# An Arginine-Rich Helical Minibinder on a Soybean OB-Domain Protein

The site poses a mixed chemical problem. Acidic side chains (Asp23, Glu101, Asp138) lie close to greasy ones (Phe95, Phe99, Ile139) and a run of prolines (Pro134 to Pro136), so a binder has to answer charge and cover nonpolar surface at once. The target is an OB domain-containing protein from Glycine subgen. Soja.

Target: MILLKDIVPAAQNNIDTKFIILDKGKTTVEGQNKICLALVADATAAIHFQFWGDECDAFDSGDIICLTNGIFSYQHGNLILRAGKRGKLVKVGGFTMAFVETPNMSEIHWIPDPNNSKNYIQQYVISPVSRIFPPPSDI

The binder is an 86-residue helical minibinder. In the starting model, its first helix faces the acids and prolines, while later helices cover Phe95 and its neighbours. All structures and binding effects described here are computed predictions; none has been measured.

Starting design: SEEEMSPEGKRFFERQVARYNVKDGILEELRSQLSPEQWNSPEVRRFRELFEKMLEAYKSKRYRAFSRSDFREFLELHQRVARLVQ

Predicted structure:
Amino acid sequence: MILLKDIVPAAQNNIDTKFIILDKGKTTVEGQNKICLALVADATAAIHFQFWGDECDAFDSGDIICLTNGIFSYQHGNLILRAGKRGKLVKVGGFTMAFVETPNMSEIHWIPDPNNSKNYIQQYVISPVSRIFPPPSDI
Amino acid sequence: SEEEMSPEGKRFFERQVARYNVKDGILEELRSQLSPEQWNSPEVRRFRELFEKMLEAYKSKRYRAFSRSDFREFLELHQRVARLVQ
């Protein structure tokens, strides 16, 4: 099991992790497939997760999920965690789990290492929290 | 008059209900993960009161019955209770 804070572009791209779903965005249709972006977290970090197809309807905010053989993608400088073709998402029972919303690993800008183009280094933090799913404000 | 909360306020309240899993059956799950001493501790008893108050506000659509101070206290207690089950 890897912690969300340890998901970085230079890491191996086969992710076994556990998280709670904090927020789900609207399900949209792209071609013939449903897509839903979500905010997920563990005790160390948050990250954006992209649900695909039937996954979009299977899981809700508040669910604790165990992901095996997941993947991340890194396009346009933003990490996105996904199950992918080989990944499996399993809802785990329980009341809740401890989580943080900072750092958000999807809100860190990574650039290729100038000394080794297969690695990435952090250039800067875009936002301390998700810009898509900001933490609840006082009402 | 309870229904006159702004659409933004309603969405924020409903977002909290979802992310904190405020629904029937969840306190029974919590009980199964705690010792009797923890379950009956003042901290967990107060958390249970706020959880039920929030759930009732949601089910009755009287969202303003769960005040800002109630929510702030709920968040603080939720964090502490979450550590107990980890």

## 1. Arg15→Glu + Ala18→Arg

In the starting design, the running best here, binder Arg15 forms a salt bridge with target Asp23 and hydrogen-bonds to the backbone of Pro134. Ala18 only grazes Ser61 and Gly62. Variant Arg15→Glu + Ala18→Arg, scored against the target: a large predicted loss in affinity. Glu15 keeps no steady contact, and Arg18 touches the target as lightly as alanine did. Gln33 also loses its hydrogen bond to the Phe95 backbone. A negative charge facing Asp23 is a likely cause.

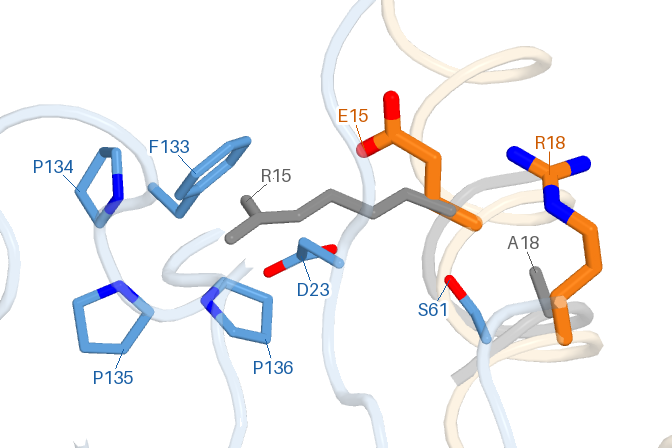
Arg15→Glu and Ala18→Arg beside target residues Asp23, Ser61 and Phe133 to Pro136, with the old side chain gray, the new one orange and the target blue. Dashes in these pictures mark polar contacts in a single prediction; some don't hold up in repeat predictions, and the text doesn't count them.

## 2. Arg15→Ile + Arg19→Val + Gln79→Ile

Two arginines change here. Arg15 holds Asp23 and the Pro134 backbone; Arg19 packs against Leu22 and Pro136 and bridges to Asp23 and Glu101. Gln79 lightly touches Phe99. The outcome of the three replacements for engagement of the target is predicted to be a large loss. The model finds no dependable docking, so new contacts cannot be read. Removing two positive charges opposite acids probably contributes.

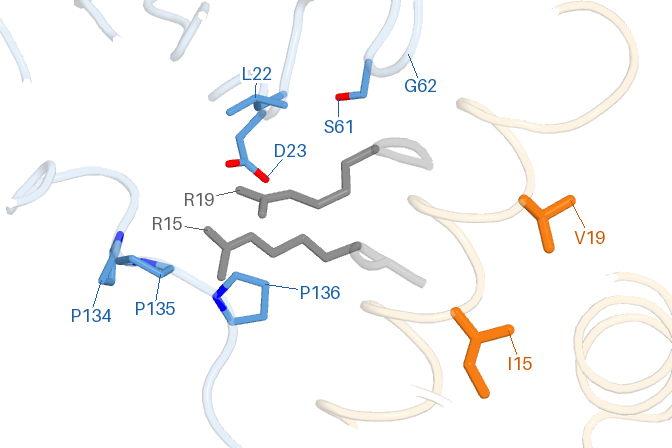
Arg19→Val and Arg15→Ile, laid onto the earlier design's pose, near Leu22, Asp23, Ser61, Gly62 and Pro134 to Pro136.

## 3. Arg15→Tyr + Glu29→Asp

Arg15, with its Asp23 salt bridge, becomes aromatic, and Glu29, which skims Gly94 and Phe95, becomes one carbon shorter. Arg15→Tyr + Glu29→Asp on the target: probable severe impairment. Tyr15 makes only slight contact with Asp23. Asp29 gains a hydrogen bond to the Phe95 backbone, but Gln33 loses its own there, and Ala82 no longer packs on Ala98. Tyrosine is neutral, so it probably cannot replace the lost charge pairing.

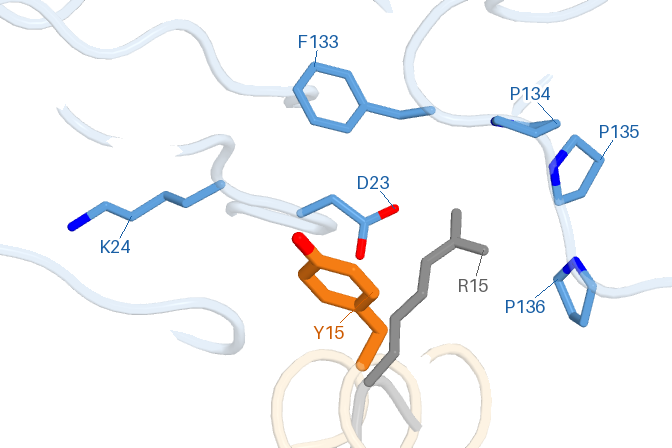
Arg15→Tyr close to target residues Asp23, Lys24 and Phe133 to Pro136.

## 4. Arg15→Glu + Ala18→Gly

Glutamate returns at position 15 in place of the Asp23-bound arginine, now with glycine replacing Ala18, which grazes Ser61 and Gly62. For this variant, we'd expect binding to be weaker than the running best's. Glu15 again finds no steady partner, Gly18 still only grazes the same two residues, and the Gln33 hydrogen bond to the Phe95 backbone disappears. As before, the reversed charge near Asp23 is the likeliest problem.

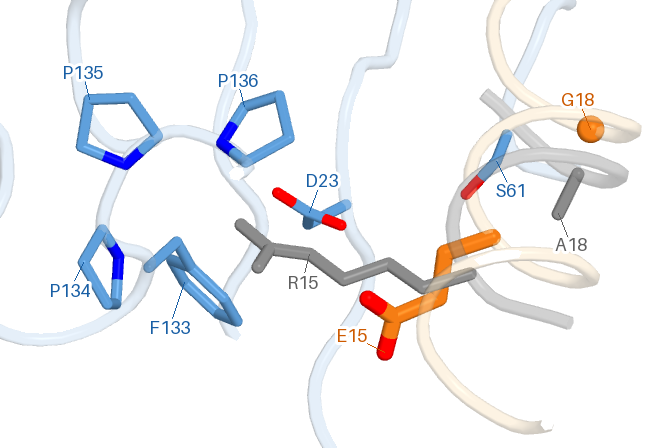
Arg15→Glu and Ala18→Gly, drawn with Asp23, Ser61 and Phe133 to Pro136 of the target.

## 5. Arg15→Tyr + Arg19→Gln + Arg68→Lys

Three arginines are replaced. Arg15 and Arg19 serve the acidic patch, while Arg68 packs on Ile139 and hydrogen-bonds to its backbone.

annotation // Arg15→Tyr + Arg19→Gln + Arg68→Lys // probably a far worse binder.

No trustworthy pose emerges, so the separate effects stay hidden. Tyrosine and glutamine both lack arginine's positive charge, a plausible reason for the loss; lysine keeps it.

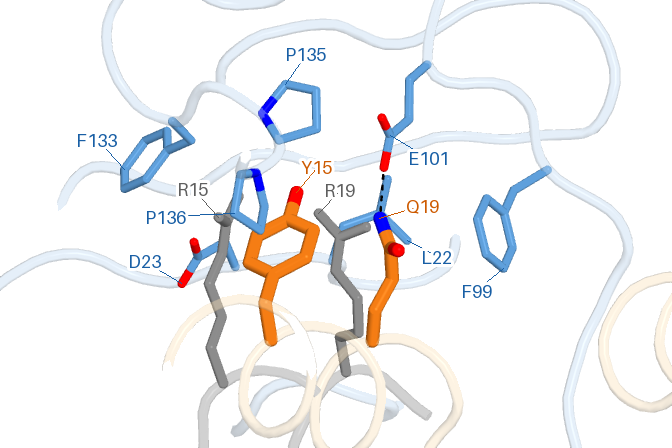
Arg19→Gln and Arg15→Tyr near target residues Leu22, Asp23, Phe99, Glu101, Phe133, Pro135 and Pro136.

## 6. Ala18→Glu + Arg19→Leu

Ala18 skims Ser61 and Gly62; its neighbour Arg19 packs on Leu22 and Pro136 and bridges to Asp23 and Glu101. Assessed together, the replacements give a binder predicted to underperform the running best by a wide margin. Neither new side chain holds a steady contact. The whole pose shifts, costing Arg15 its salt bridge, Gln16 its packing on Pro136 and Gln33 its backbone hydrogen bond. Leucine offers the acids no charge, which probably matters.

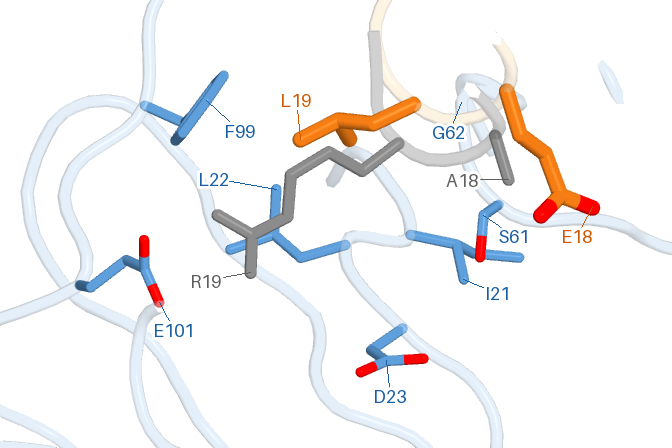
Arg19→Leu and Ala18→Glu around target residues Ile21 to Asp23, Ser61, Gly62, Phe99 and Glu101.

## 7. Arg19→His + Arg72→Leu + Gln86→Lys

Arg19 is the main contact changed, holding Asp23 and Glu101. Arg72 has no steady contact, and Gln86 brushes Ala98. Variant Arg19→His + Arg72→Leu + Gln86→Lys, scored against the target: a large predicted loss in affinity. The model settles on no reliable pose. Histidine is shorter than arginine and often uncharged, so it may answer the two acids poorly, though the other replacements could contribute.

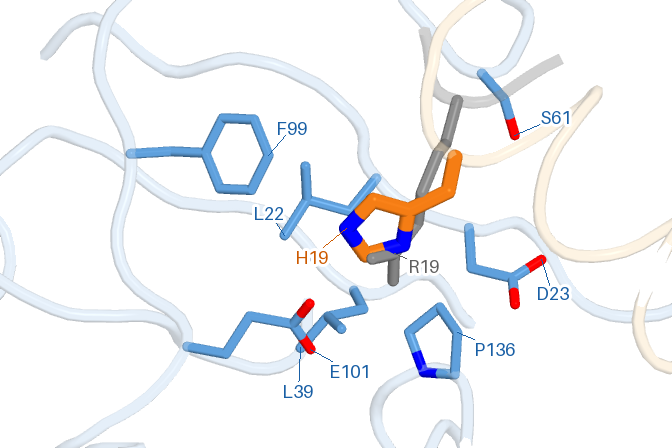
Arg19→His with target residues Leu22, Asp23, Leu39, Ser61, Phe99, Glu101 and Pro136.

## 8. Phe13→His + Arg19→Glu + Glu29→Phe

Phe13 has no steady contact with the target, Arg19 bridges to Asp23 and Glu101, and Glu29 lightly meets Gly94 and Phe95. The outcome of these replacements for engagement of the target is predicted to be a large loss. Again the docking cannot be trusted in detail. Glutamate at position 19 would put a negative charge beside two others, a likely source of repulsion.

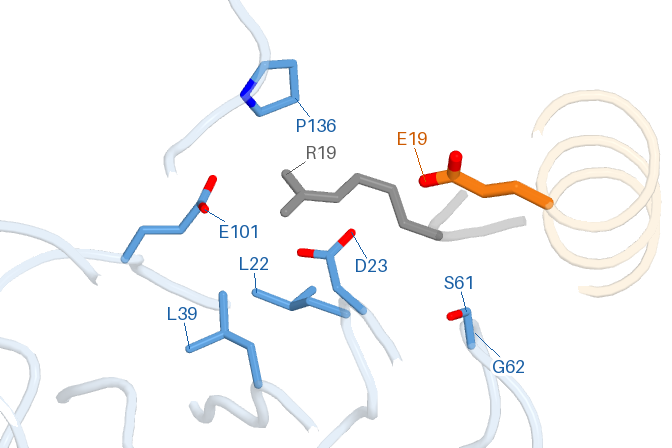
Arg19→Glu, laid onto the earlier design's pose, near Leu22, Asp23, Leu39, Ser61, Gly62, Glu101 and Pro136.

## 9. Gln16→Arg + Val85→Phe

Gln16 packs on Pro136, and Val85 lightly touches Phe95 and Thr96. Gln16→Arg + Val85→Phe on the target: probable improvement. Arg16 keeps the proline packing and adds hydrogen bonds to the backbone of Pro136 and Ser137, while Phe85 packs on Phe95. A longer polar side chain and a larger aromatic one plausibly both help, but they are not separated here. Both are carried forward into the new running best.

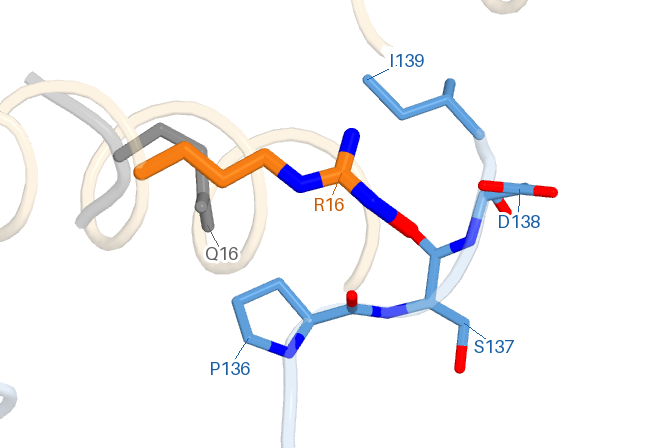
Gln16→Arg beside target residues Pro136, Ser137, Asp138 and Ile139.

## 10. Arg72→Phe + Gln86→Phe

In the running best, Arg72 forms a salt bridge with Asp138, and Gln86 grazes Ala98. For the Arg72→Phe + Gln86→Phe variant, we'd expect binding to be far weaker than the running best's. Phe72 barely meets Asp138, and Phe86 moves to a light touch on Lys18. Asn21 and Glu29 gain contacts with Gly62 and Gly94, yet Phe12 loses its packing on Pro136. Losing the charge pair with Asp138 may explain part of the drop.

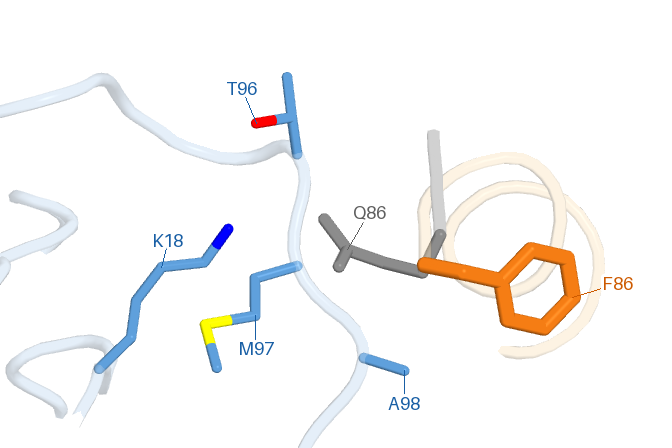
Gln86→Phe near target residues Lys18, Thr96, Met97 and Ala98.

## 11. Phe12→Leu + Asn21→Gly + Glu49→Gln

Phe12 packs on Pro136, Asn21 grazes Gly62 and Phe95, and Glu49 has no steady contact.

annotation // Phe12→Leu + Asn21→Gly + Glu49→Gln // probably a worse binder.

Leu12 still packs on Pro136, and Gly21 touches only Phe95. The pose shifts: Arg19 gains a hydrogen bond to the Leu22 backbone and Gln86 packs on Ala98, but Arg15 loses its salt bridge with Asp23. That lost charge pairing is the likeliest cost, whichever replacement triggers it.

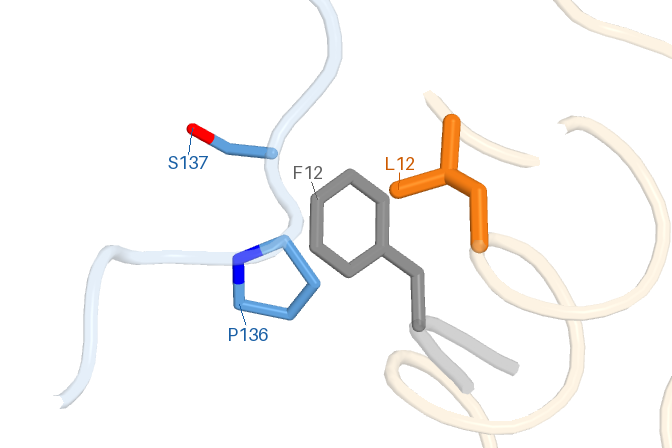
Phe12→Leu against target residues Pro136 and Ser137.

## 12. Arg16→Met + Arg68→Phe

Arg16 hydrogen-bonds to the Pro136 and Ser137 backbone and packs on Pro136. Arg68 packs on Asp138 and Ile139 and hydrogen-bonds to the Ile139 backbone. Assessed as a pair, the replacements yield a binder predicted to underperform the running best. Met16 and Phe68 retain some packing, on Pro136 and Asp138 respectively, but the hydrogen bonds go. Nonpolar side chains cannot supply them, a probable reason for the decline.

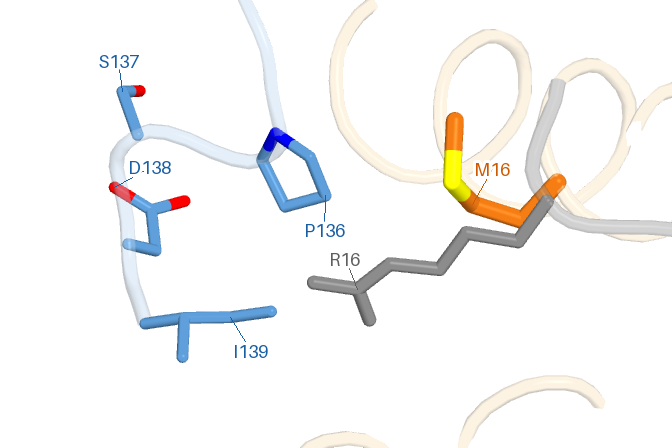
Arg16→Met beside target residues Pro136, Ser137, Asp138 and Ile139.

## 13. Arg15→Gln + Phe51→His

Arg15 now packs on Pro136 as well as holding Asp23 and the Pro134 backbone; Phe51 lightly touches Phe95. Variant Arg15→Gln + Phe51→His, scored against the target: a large predicted loss in affinity. Gln15 keeps only the proline packing, and His51 has no steady contact. New hydrogen bonds from Asn21 and Glu29 to the backbone of Phe95 and Gly94 do not compensate. Glutamine is polar but uncharged, so the missing salt bridge is a likely factor.

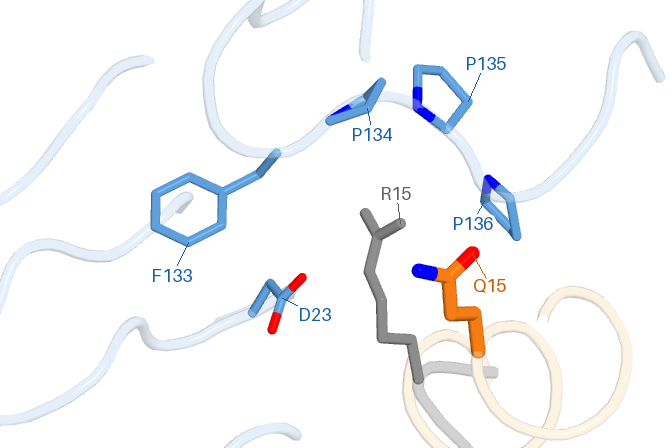
Arg15→Gln near target residues Asp23 and Phe133 to Pro136.

## 14. Ser6→Thr + Phe12→Ala + Phe71→Leu

Phe12 packs on Pro136, whereas Ser6 and Phe71 have no steady contact. The outcome of the three replacements for engagement of the target is predicted to be an improvement. Ala12 packs on Pro136 and Ser137, Leu71 lightly meets Asp138, and Asn21 now packs on Gly62 and hydrogen-bonds to its backbone. Arg68 loses its packing on Asp138. The smaller residue at position 12 may fit more closely, but the contacts do not show which replacement matters. All three join the running best.

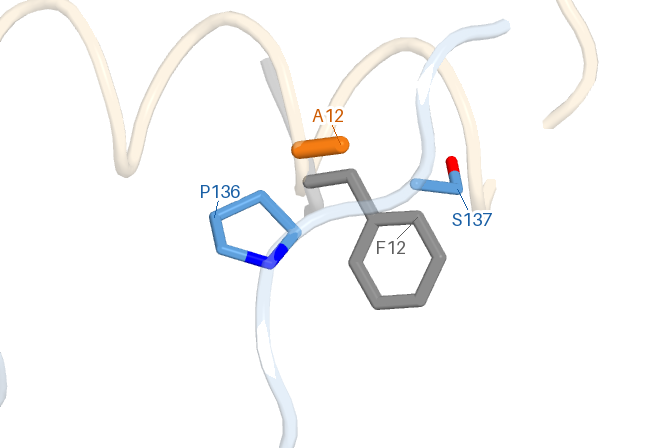
Phe12→Ala against target residues Pro136 and Ser137.

## 15. Lys10→Ile + Asn21→Ser

Lys10 has no steady contact, while Asn21 packs on Gly62 and hydrogen-bonds to its backbone. Lys10→Ile + Asn21→Ser on the target: probable severe impairment. Neither new residue holds the target. The pose shifts, moving His78 from Thr96 to Phe95 and costing Arg19 its packing on Pro136; Gln79 gains a hydrogen bond to the Phe99 backbone. Serine is shorter than asparagine and may not reach Gly62, though Lys10→Ile could also contribute.

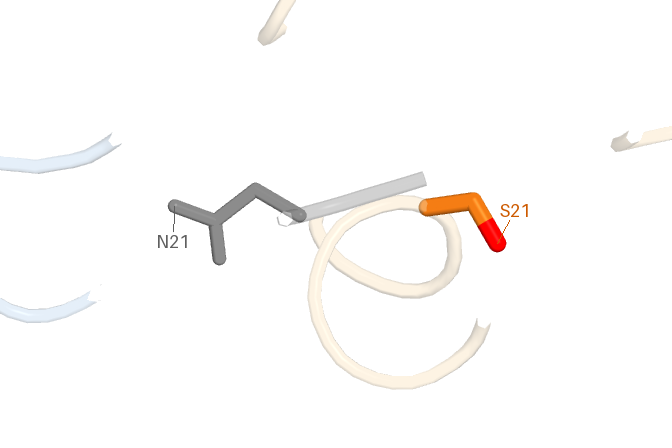
Asn21→Ser, with the old binder laid onto the new pose; no target residue is close enough to be drawn.

## 16. Arg16→Asn + Arg19→Thr

Arg16 now bridges to Asp138 besides engaging Pro136 and Ser137, and Arg19 bridges to Asp23 and Glu101. For the Arg16→Asn + Arg19→Thr variant, we'd expect binding to be far weaker than the running best's. Asn16 only skims Pro136 and Ile139. Thr19 packs on Leu22 and Phe99 and hydrogen-bonds to the Leu22 backbone, but no salt bridge remains at either position. Losing two positive charges opposite acids probably outweighs the new contacts.

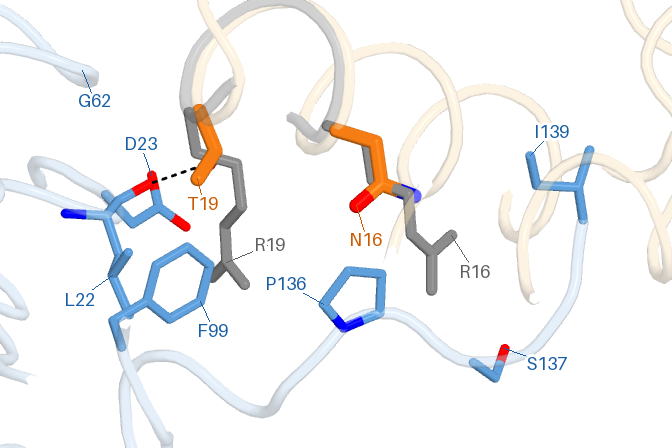
Arg19→Thr and Arg16→Asn near target residues Leu22, Asp23, Gly62, Phe99, Pro136, Ser137 and Ile139.

## 17. Ile26→Val + Glu56→Gln

Ile26 packs on Phe95, and Glu56 has no steady contact.

annotation // Ile26→Val + Glu56→Gln // probably a neutral change.

Val26 still packs on Phe95, and Gln56 remains uninvolved. Gln33 gains packing on Gly94 and a hydrogen bond to the Phe95 backbone, without a clear predicted benefit. Isoleucine and valine are both nonpolar, which fits the near-even result. The running best stays as it is.

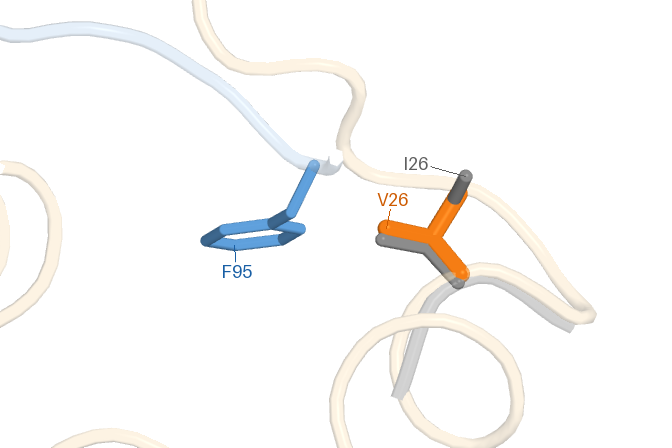
Ile26→Val against target residue Phe95.

## The overall best

The best design combines Ser6→Thr, Phe12→Ala, Gln16→Arg, Phe71→Leu and Val85→Phe. It is predicted to bind far better than the starting design, and its modelled interface is confident.

Final design: SEEEMTPEGKRAFERRVARYNVKDGILEELRSQLSPEQWNSPEVRRFRELFEKMLEAYKSKRYRAFSRSDLREFLELHQRVARLFQ

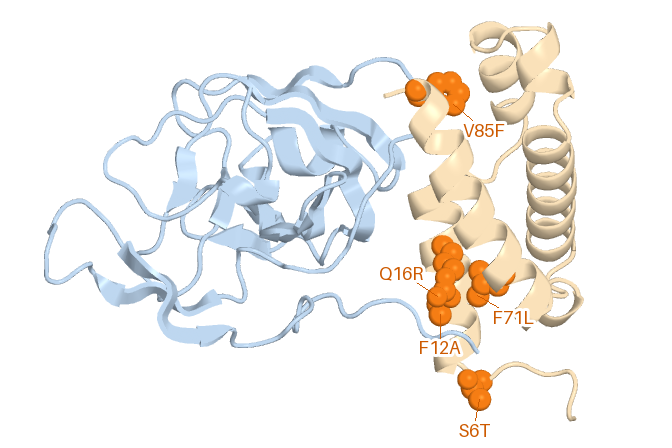
The whole final complex, with the target pale blue, the binder pale orange and the side chains that differ from the start shown as orange spheres.

## What this target wants from a binder

The predictions favor a positively charged first helix. Arg15 pairs with target Asp23, and Arg19 with Asp23 and Glu101; every design that replaces either one is predicted to be worse, whether the newcomer is acidic, nonpolar or neutral and polar. Other replacements always came along, so the exact cost of each arginine is uncertain, but long, positive side chains are the safest choice. Acidic ones look especially ill-suited beside those target acids.

Arg16 is favored for reaching the Pro136 and Ser137 backbone and Asp138, although its gain arrived together with Phe85. Position 12 seems to tolerate a small residue against Pro136, and Asn21 appears useful at Gly62; both lessons come from combined replacements. Around Phe95, nonpolar side chains at positions 26, 30, 47 and 85 suit the surface, and valine serves about as well as isoleucine at 26. The predictions advise against trading the charged contacts for extra greasy or merely polar ones: new packing or backbone hydrogen bonds elsewhere did not make up for lost salt bridges.